Nanobody swaps against a GAD-related domain

The target was a GAD-related domain-containing protein from Microbacteriaceae, possibly a single domain of it. Its site combined a largely hydrophobic helix face with neighbouring strands and loops bearing charged residues.

Target sequence: MIEIPDFVPAGPVEPEVIDEYRDRVPAELIEYWEHYGYGTFASGFVRFINPREYEQAIGGCIGKVTGAGIAVPIMTTGFADLIAWEGDDGLAAVIFREHRIRGLGPTLNTFMNLAIQAGPKHLSRVLAYDLFPAGVEPLGQPELEESLVFTPFPAAGGPGTVESLRKRTTIGAIQVADYLLGPVLH

Starting nanobody: DVQLVESGGGLVQAGGSLRVSCAASGRTFLIITMGWFRQAPGKEREFVAAINLKDGSTYYADSVKGRFTISRDSAKNTVYLQMNSLKPEDTAVYYCAAAVFFNRRLVERESYYFYWGQGTQVTVSS

Predicted complex (target, then binder):
């Protein structure tokens, strides 16, 4: 487990969630949950979220159809991207706003080291983090369940600019993206 | 997509009544919750009322309970806000908003509502 210097807690992970997901997520995630709980880090851009809540609300939006079909939602970004554990296929970002997938490496440790040590440079390269601080300035820091959402979505023809960002619930944004564009098949 | 258009705003004397309407068009089957927010000059936008379109449950800010009633006409995809016993403090632009899922804990948050109307002015004179 790597130390997260800017973590903002949003409550403990319930024991029943830990028990349900222990064998379905990376072992390192259980260590982060026990030490940190739910919350935000990387200047509010990356979030530890409740996988039960997200599976119930948006599991059908993920579109994992290859390999064993495993995709467990474990984190989100401040742009309503979902970071899923895909078992043998490693960690992936489901970027609903662009209707595409980006691999984030073979393990949670690989992602956490890059996100914390390389920080903004890495997150900007893989997840467009560089636009996030500019959106936070006028809109305010989104809470755990909130994201800054490009409106209309870039994959639906939107401009993808900071001025097009609106503060929305992450689940609502994913559900609208799924309705408009379908699941991100991969 | 979904478009929301408010109507029925205007000038009314304190103690009077007014009804504002919100017509939804486009992909209206996406809408699960509709709500009303208001913004007075120099103030932040605040929650007024919401209705769950599946079961008809209604929710109100404390400042309007007993005076305002949210309702719907499902035949026309229209939501109404009946405002009785109006006070000068109710003067604001009233916005219709729509959400694509239901969550009781989020219903008062602006970020819960994905679609927004342009607003209608309500002015209550003393």
């Amino acid at each position: 487990m790597i130390e997260i210097p800017d973590f903002v807690p949003a409550g403990p992970v319930e024991p029943e969630v830990i028990d349900e997901y222990r064998d379905r997520v990376p072992a390192e995630l259980i260590e982060y949950w026990e030490h940190y709980g739910y919350g935000t880090f990387a200047s509010g851009f990356v979030r530890f979220i409740n996988p039960r809540e997200y599976e119930q609300a948006i599991g059908g939006c993920i579109g994992k159809v290859t390999g064993a079909g495993i995709a467990v939602p474990i984190m989100t970004t401040g742009f309503a991207d979902l970071i899923a554990w895909e078992g043998d296929d490693g960690l992936a970002a489901v970027i609903f706003r662009e209707h595409r997938i980006r691999g984030l490496g073979p393990t949670l440790n690989t992602f956490m080291n890059l996100a914390i040590q390389a920080g903004p440079k890495h997150l900007s390269r893989v997840l467009a983090y560089d636009l996030f601080p500019a959106g936070v300035e006028p809109l305010g820091q989104p809470e755990l369940e909130e994201s800054l959402v490009f409106t209309p979505f870039p994959a639906a023809g939107g401009p993808g600019t900071v001025e097009s960002l609106r503060k929305r619930t992450t689940i609502g944004a994913i559900q609208v993206a799924d309705y408009l564009l379908g699941p991100v098949l991969h | 997509d979904v478009q929301l258009v408010e109507s029925g705003g205007g000038l009314v004397q304190a103690g009077g009544s007014l009804r504002v309407s919100c017509a939804a068009s486009g992909r209206t089957f996406l809408i699960i919750t509709m709500g009303w927010f208001r913004q007075a000059p120099g103030k932040e936008r605040e929650f007024v009322a919401a209705i769950n379109l599946k079961d008809g449950s209604t929710y109100y800010a404390d400042s309007v309970k007993g005076r305002f009633t949210i309702s719907r006409d499902s035949a026309k995809n229209t939501v109404y806000l009946q405002m009785n016993s109006l006070k000068p403090e109710d003067t604001a632009v009233y916005y219709c908003a729509a959400a694509v899922f239901f969550n009781r804990r989020l219903v008062e948050r602006e970020s819960y509502y994905f679609y927004w109307g342009q607003g209608t002015q309500v002015t209550v004179s003393s």

Numbering ran sequentially along each chain, without an antibody scheme. The nanobody's CDR1 lay against target Tyr179, while CDR3 covered the helix from Ile171 to Val176, the strand from Lys167 to Thr169, and glutamates 143, 145 and 146. All structures and binding effects here were computed rather than measured, and may be mistaken. Every swap was made in the nanobody, on the best design so far, called the parent.

1. The run began with p.Val100Leu and p.Tyr113Arg in CDR3. Val100 had rested on target Gly172 and Val176, and Tyr113 had grazed target Arg168. Predicted affinity was far lower, and no reliable pose emerged. Leucine may have crowded the helix, or the new arginine may have repelled Arg168; the pair could not be separated.

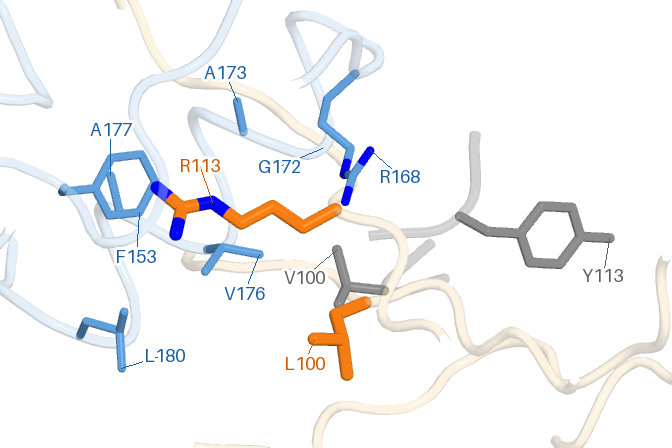
Swaps p.Val100Leu and p.Tyr113Arg overlaid on the parent's pose near target Arg168, Gly172 and Val176, with old side chains gray, new ones orange and target residues blue. Dashes in these pictures mark polar contacts in a single prediction; the text goes by what most predictions agree on, which may be fewer bonds.

2. Next came p.Phe29Ala and p.Ser111Asn. Phe29 in CDR1 had leaned on target Tyr179. Ser111 in CDR3 had hydrogen-bonded to target Glu146, nestled against Lys167 and Arg168, and paired backbones with Thr169. The variant scored far below the parent in silico and had no dependable placement. Losing the ring or enlarging the snugly held serine could each have been responsible.

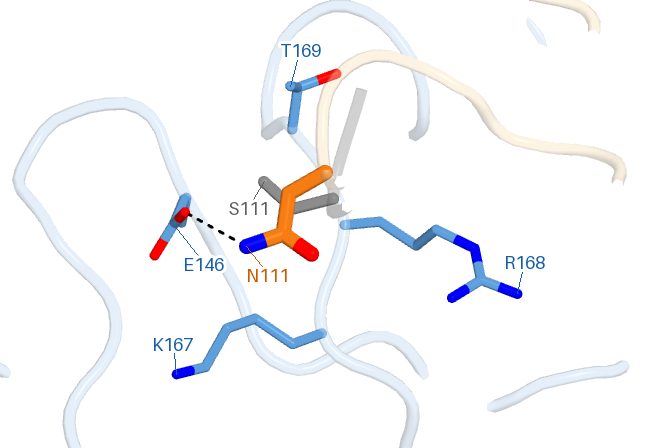
Swap p.Ser111Asn beside target Glu146, Lys167, Arg168 and Thr169.

3. The swap p.Phe114Tyr added a hydroxyl to a CDR3 ring that touched target Arg168, Gly172, Ala173 and Val176; the residue's backbone also hydrogen-bonded to Arg168. Predicted affinity was higher, and this became the parent. Tyrosine gave up Gly172, kept the rest and reached target Phe153, so it probably filled the hollow between helix and loop better. Nanobody Arg27 meanwhile traded packing on target Tyr179 for a hydrogen bond to its backbone.

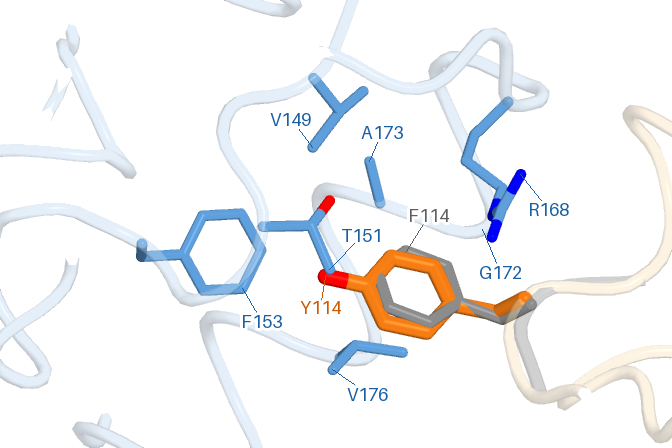
Swap p.Phe114Tyr among target Phe153, Arg168, Ala173 and Val176.

4. This trial combined p.Tyr113Glu and p.Tyr114Asp. Both tyrosines had made backbone hydrogen bonds to target Arg168, and Tyr114 had filled the hollow beside it. The pair was predicted to be very harmful, leaving the pose uncertain. Any attraction between the acids and Arg168 apparently could not make up for two missing rings.

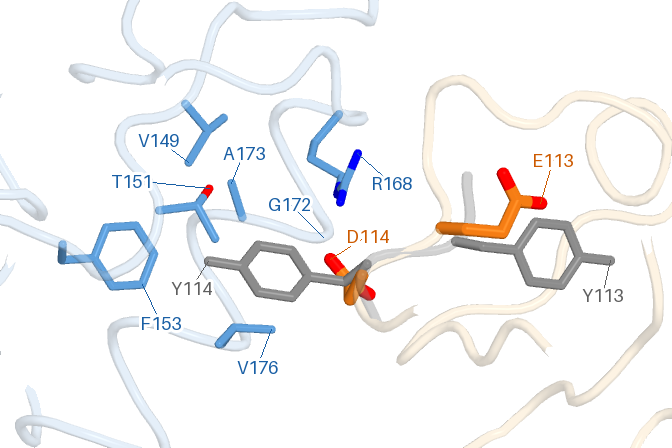
Swaps p.Tyr113Glu and p.Tyr114Asp overlaid on the parent's pose near target Phe153, Arg168 and Val176.

5. The single swap p.Tyr114Glu replaced the ring lying against target Phe153, Arg168, Ala173 and Val176. It badly underperformed the parent in silico, with no trustworthy complex. A carboxylate is costly to bury and probably made a poor substitute for a flat ring among mostly nonpolar neighbours.

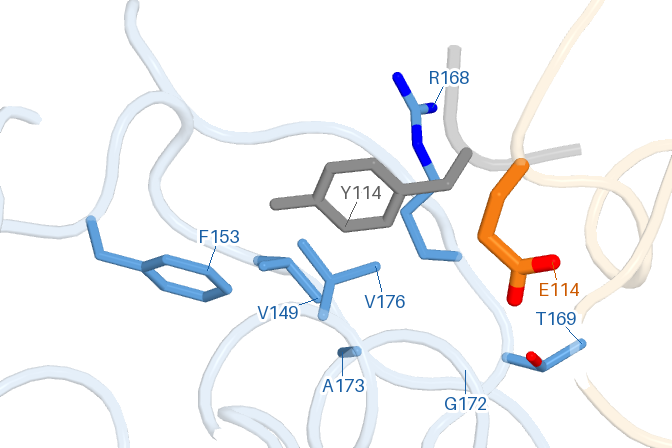
Swap p.Tyr114Glu near target Phe153, Arg168, Ala173 and Val176.

6. With p.Leu106Tyr, a ring replaced a CDR3 leucine that had only brushed target Thr169. Predicted affinity was about unchanged, so the parent stayed. Tyr106 lay against target Glu145, while nanobody Arg27 and Phe29 packed against target Tyr179 and Arg27 lost its hydrogen bond. The position seemed roomy, though the new contact brought no evident net gain.

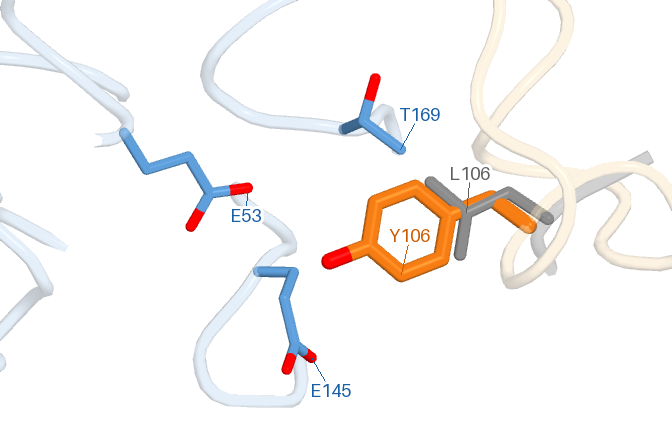
Swap p.Leu106Tyr with target Glu53, Glu145 and Thr169.

7. In p.Tyr113Leu, the outgoing tyrosine had held target Arg168 through a backbone hydrogen bond. The variant scored far below the parent in the prediction and found no convincing pose. Leucine can make the same backbone bond, so the contacts did not explain this. The ring may have supported the shape of CDR3.

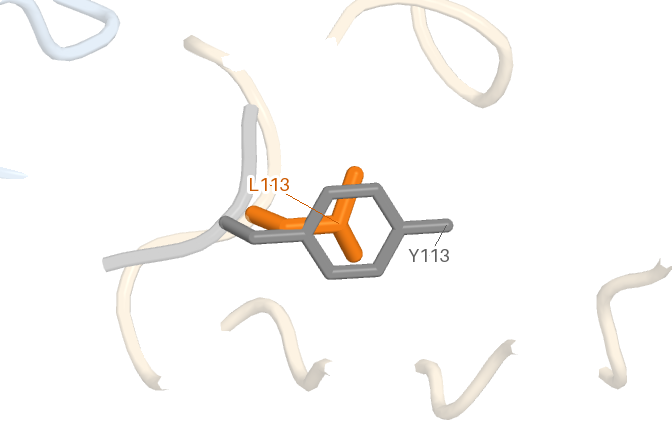
Swap p.Tyr113Leu, with no target residue near enough to be drawn.

8. The swap p.Tyr114Ile put a branched aliphatic side chain where the ring had met target Phe153, Arg168, Ala173 and Val176. Modelled affinity was much lower, and the placement was unreliable. Hydrophobicity alone seemed insufficient; the hollow probably needed an aromatic ring's reach and flatness.

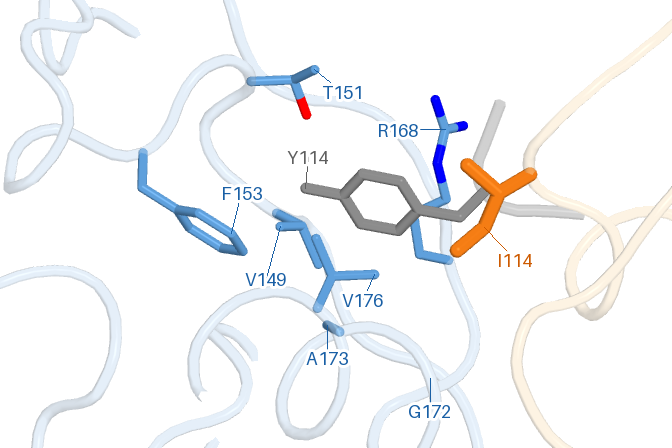
Swap p.Tyr114Ile among target Phe153, Arg168, Ala173 and Val176.

9. One residue along, p.Tyr115Val shortened a side chain that had rested on target Val176. It was predicted to be severely harmful, and no firm pose remained. Valine may have been too short to cover the helix there or to brace the base of CDR3.

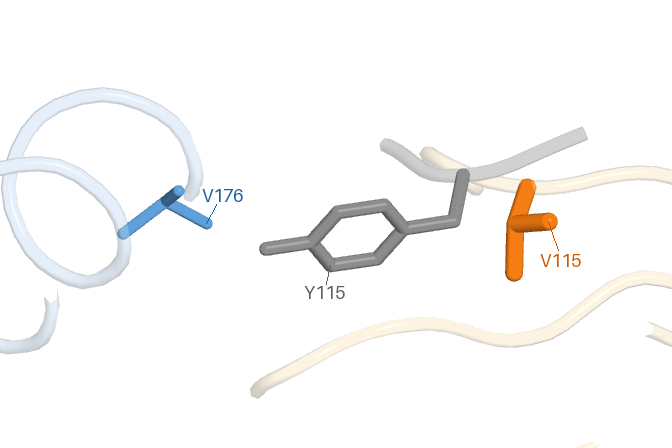
Swap p.Tyr115Val beside target Val176.

10. Then came p.Ser111Glu, at the serine that hydrogen-bonded to target Glu146 and sat tight against the Lys167 to Thr169 strand. The parent far outperformed it in silico, and the variant could not be placed with confidence. Glutamate was probably too large, as asparagine may have been, and would also have brought its negative charge up to Glu146.

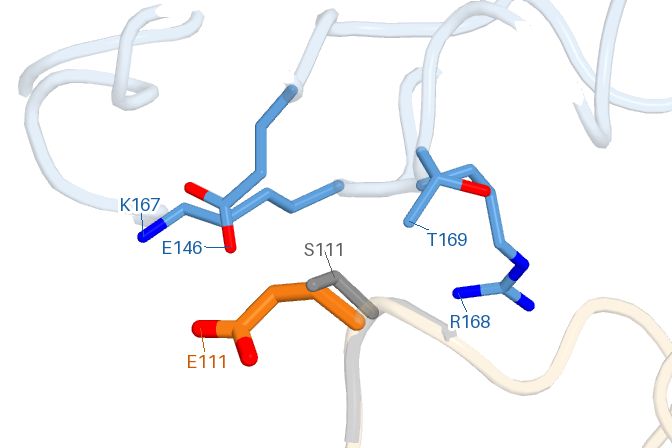
Swap p.Ser111Glu overlaid on the parent's pose beside target Glu146, Lys167, Arg168 and Thr169.

11. The swap p.Asn103Asp charged a CDR3 residue that had no lasting contact with the target. It was predicted to be helpful and joined Tyr114 in the parent. Asp103 sat near target Glu53, a pairing of like charges that would normally be unfavourable, so the contacts did not account for the gain.

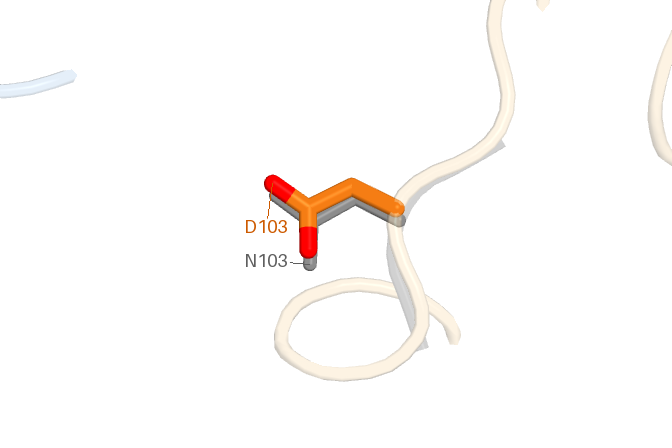
Swap p.Asn103Asp, with no target residue within drawing range.

12. This trial paired p.Phe29Tyr with p.Tyr112Ile. Phe29 had lain on target Tyr179, and Tyr112 in CDR3 had just skimmed target Thr169. Predicted affinity was far lower, with no credible pose. Such modest contacts offered little explanation. Isoleucine may have disturbed the backbone beside nanobody Ser111, but the added hydroxyl at 29 could not be excluded.

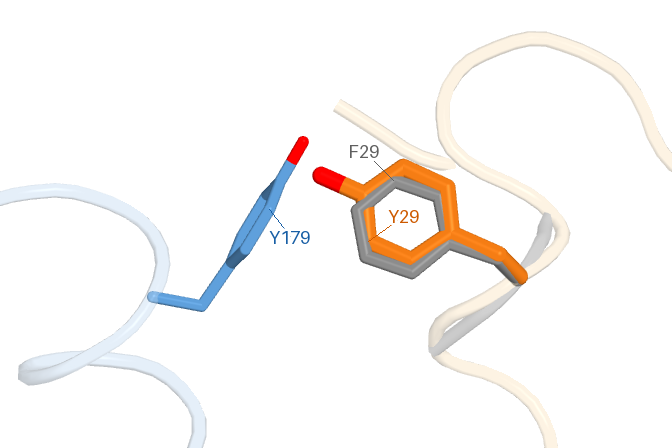
Swap p.Phe29Tyr overlaid on the parent's pose beside target Tyr179.

13. The swaps p.Arg27Trp and p.Tyr115Ser changed residues that had packed against target Tyr179 and Val176, respectively. Together they scored far below the parent in silico. Trp27 spread over target Tyr179 and Leu180, whereas Ser115 made no persistent contact. Since p.Tyr115Val had been harmful alone, losing that ring was the likelier cause, and tryptophan's own effect stayed unknown.

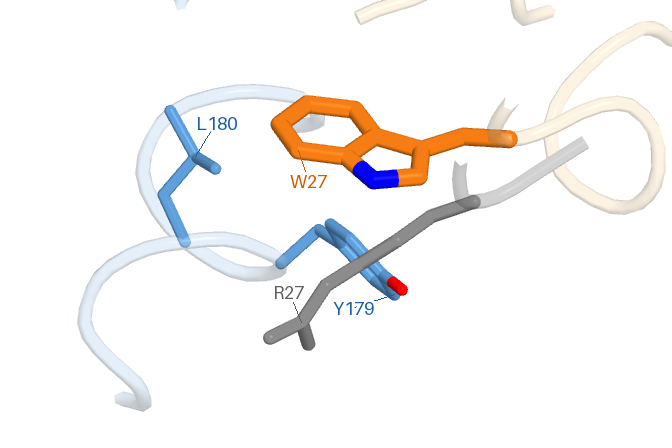
Swap p.Arg27Trp beside target Tyr179 and Leu180.

14. The swap p.Tyr113Leu returned, now on the parent carrying Asp103, where Tyr113 still made its backbone hydrogen bond to target Arg168. It again underperformed heavily in silico and gave no settled pose. The repeat strengthened the inference that this tyrosine mattered beyond its direct contact.

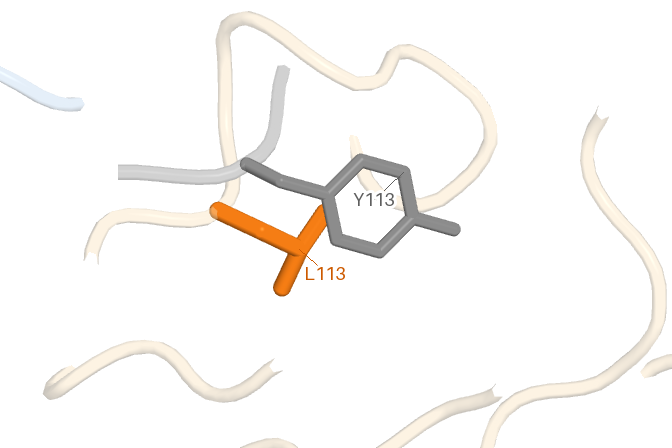
Swap p.Tyr113Leu, with no target residue close enough to show.

15. Two leucines changed in p.Leu30Thr and p.Leu106Ile. Leu30 in CDR1 had packed against target Tyr179, and Leu106 had lightly touched target Thr169. The pair was predicted to be harmless but no help, and was not kept. Both replacements retained those contacts, and nanobody Val100 also reached Tyr179. Neither position seemed to need leucine specifically.

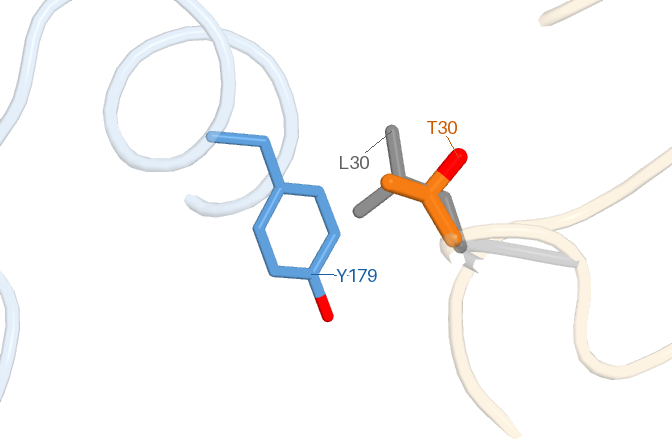
Swap p.Leu30Thr beside target Tyr179.

16. Next were p.Leu30Ile, at the leucine on target Tyr179, and p.Tyr112Phe, at the tyrosine skimming target Thr169. The variant outperformed the parent in silico, and both swaps were carried forward. Ile30 stayed on Tyr179, joined by nanobody Val100, and Phe112 now packed against Thr169. Dropping the hydroxyl may have let the ring settle closer, although neither swap was tested alone.

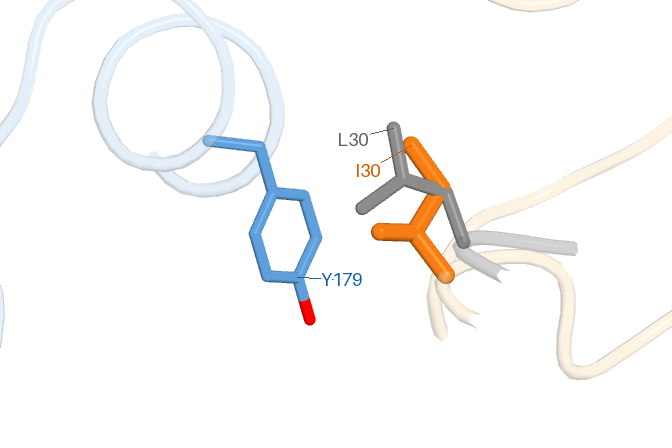
Swap p.Leu30Ile beside target Tyr179.

17. This trial joined p.Thr33Val with p.Leu106Tyr. Thr33 in CDR1 had no regular target contact, and Leu106 still grazed target Thr169. Predicted affinity was higher, making this the parent. Val33 stayed clear of the target, and Tyr106 again lay on target Glu145. Nanobody Phe101 gained target Thr169, while Val100 left Tyr179. Because p.Leu106Tyr had been neutral on an earlier parent, Val33 may have helped indirectly, or the tyrosine may have suited its new background.

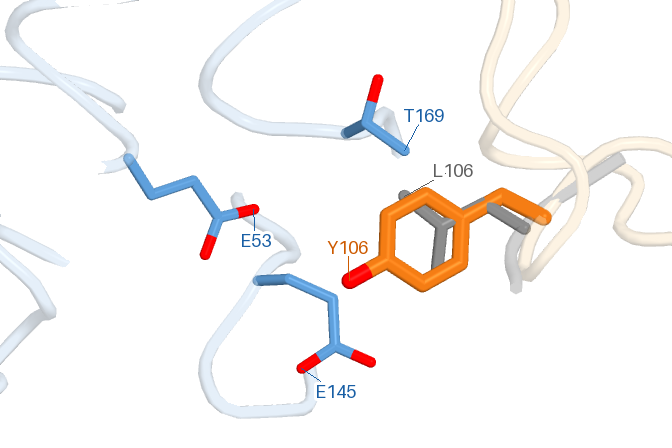
Swap p.Leu106Tyr with target Glu53, Glu145 and Thr169.

The best design came from trial 17 and carried p.Leu30Ile, p.Thr33Val, p.Asn103Asp, p.Leu106Tyr, p.Tyr112Phe and p.Phe114Tyr. It scored far above the starting nanobody in silico, with a confidently modelled interface.

Final nanobody: DVQLVESGGGLVQAGGSLRVSCAASGRTFIIIVMGWFRQAPGKEREFVAAINLKDGSTYYADSVKGRFTISRDSAKNTVYLQMNSLKPEDTAVYYCAAAVFFDRRYVERESFYYYWGQGTQVTVSS

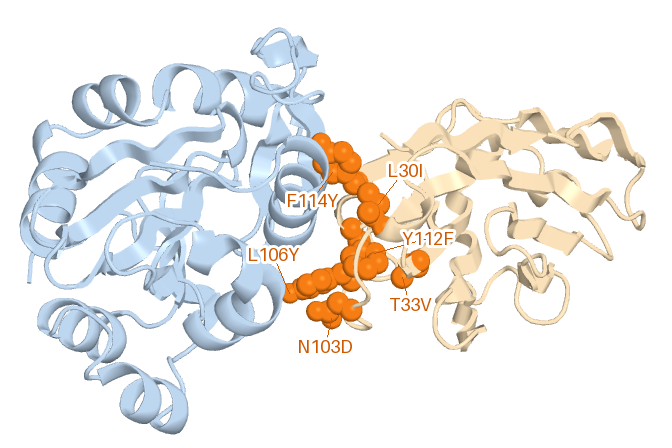
The final complex, with the target pale blue, the nanobody pale orange and side chains that differ from the start as orange spheres.

For this target, the predictions favored an aromatic-rich CDR3 anchored by a small residue. Nanobody Ser111 fitted against target Glu146 and the Lys167 to Thr169 strand, with Phe112 on Thr169 and Tyr113 bonded to Arg168. Position 114 called for a ring, preferably tyrosine, between target Phe153, Arg168, Ala173 and Val176, and position 115 for tyrosine on Val176.

Around that core, nanobody Val100 and Phe101 covered the helix near target Gly172, while Arg27 and Ile30 held target Tyr179. Nanobody Arg109 formed salt bridges with target Glu145 and Glu146, and Arg105 with Glu53, though neither arginine was varied. Nanobody positions 30 and 106 tolerated several side chains, and the best design's Val33 and Asp103 had no clear interface role.

The predictions argued against enlarging nanobody Ser111, placing acids at 111 or 114, and replacing the rings at 113 to 115 with non-aromatic side chains. Swaps at 27, 29 and 100, and isoleucine at 112, fared poorly only in pairs, so their individual effects remained unresolved.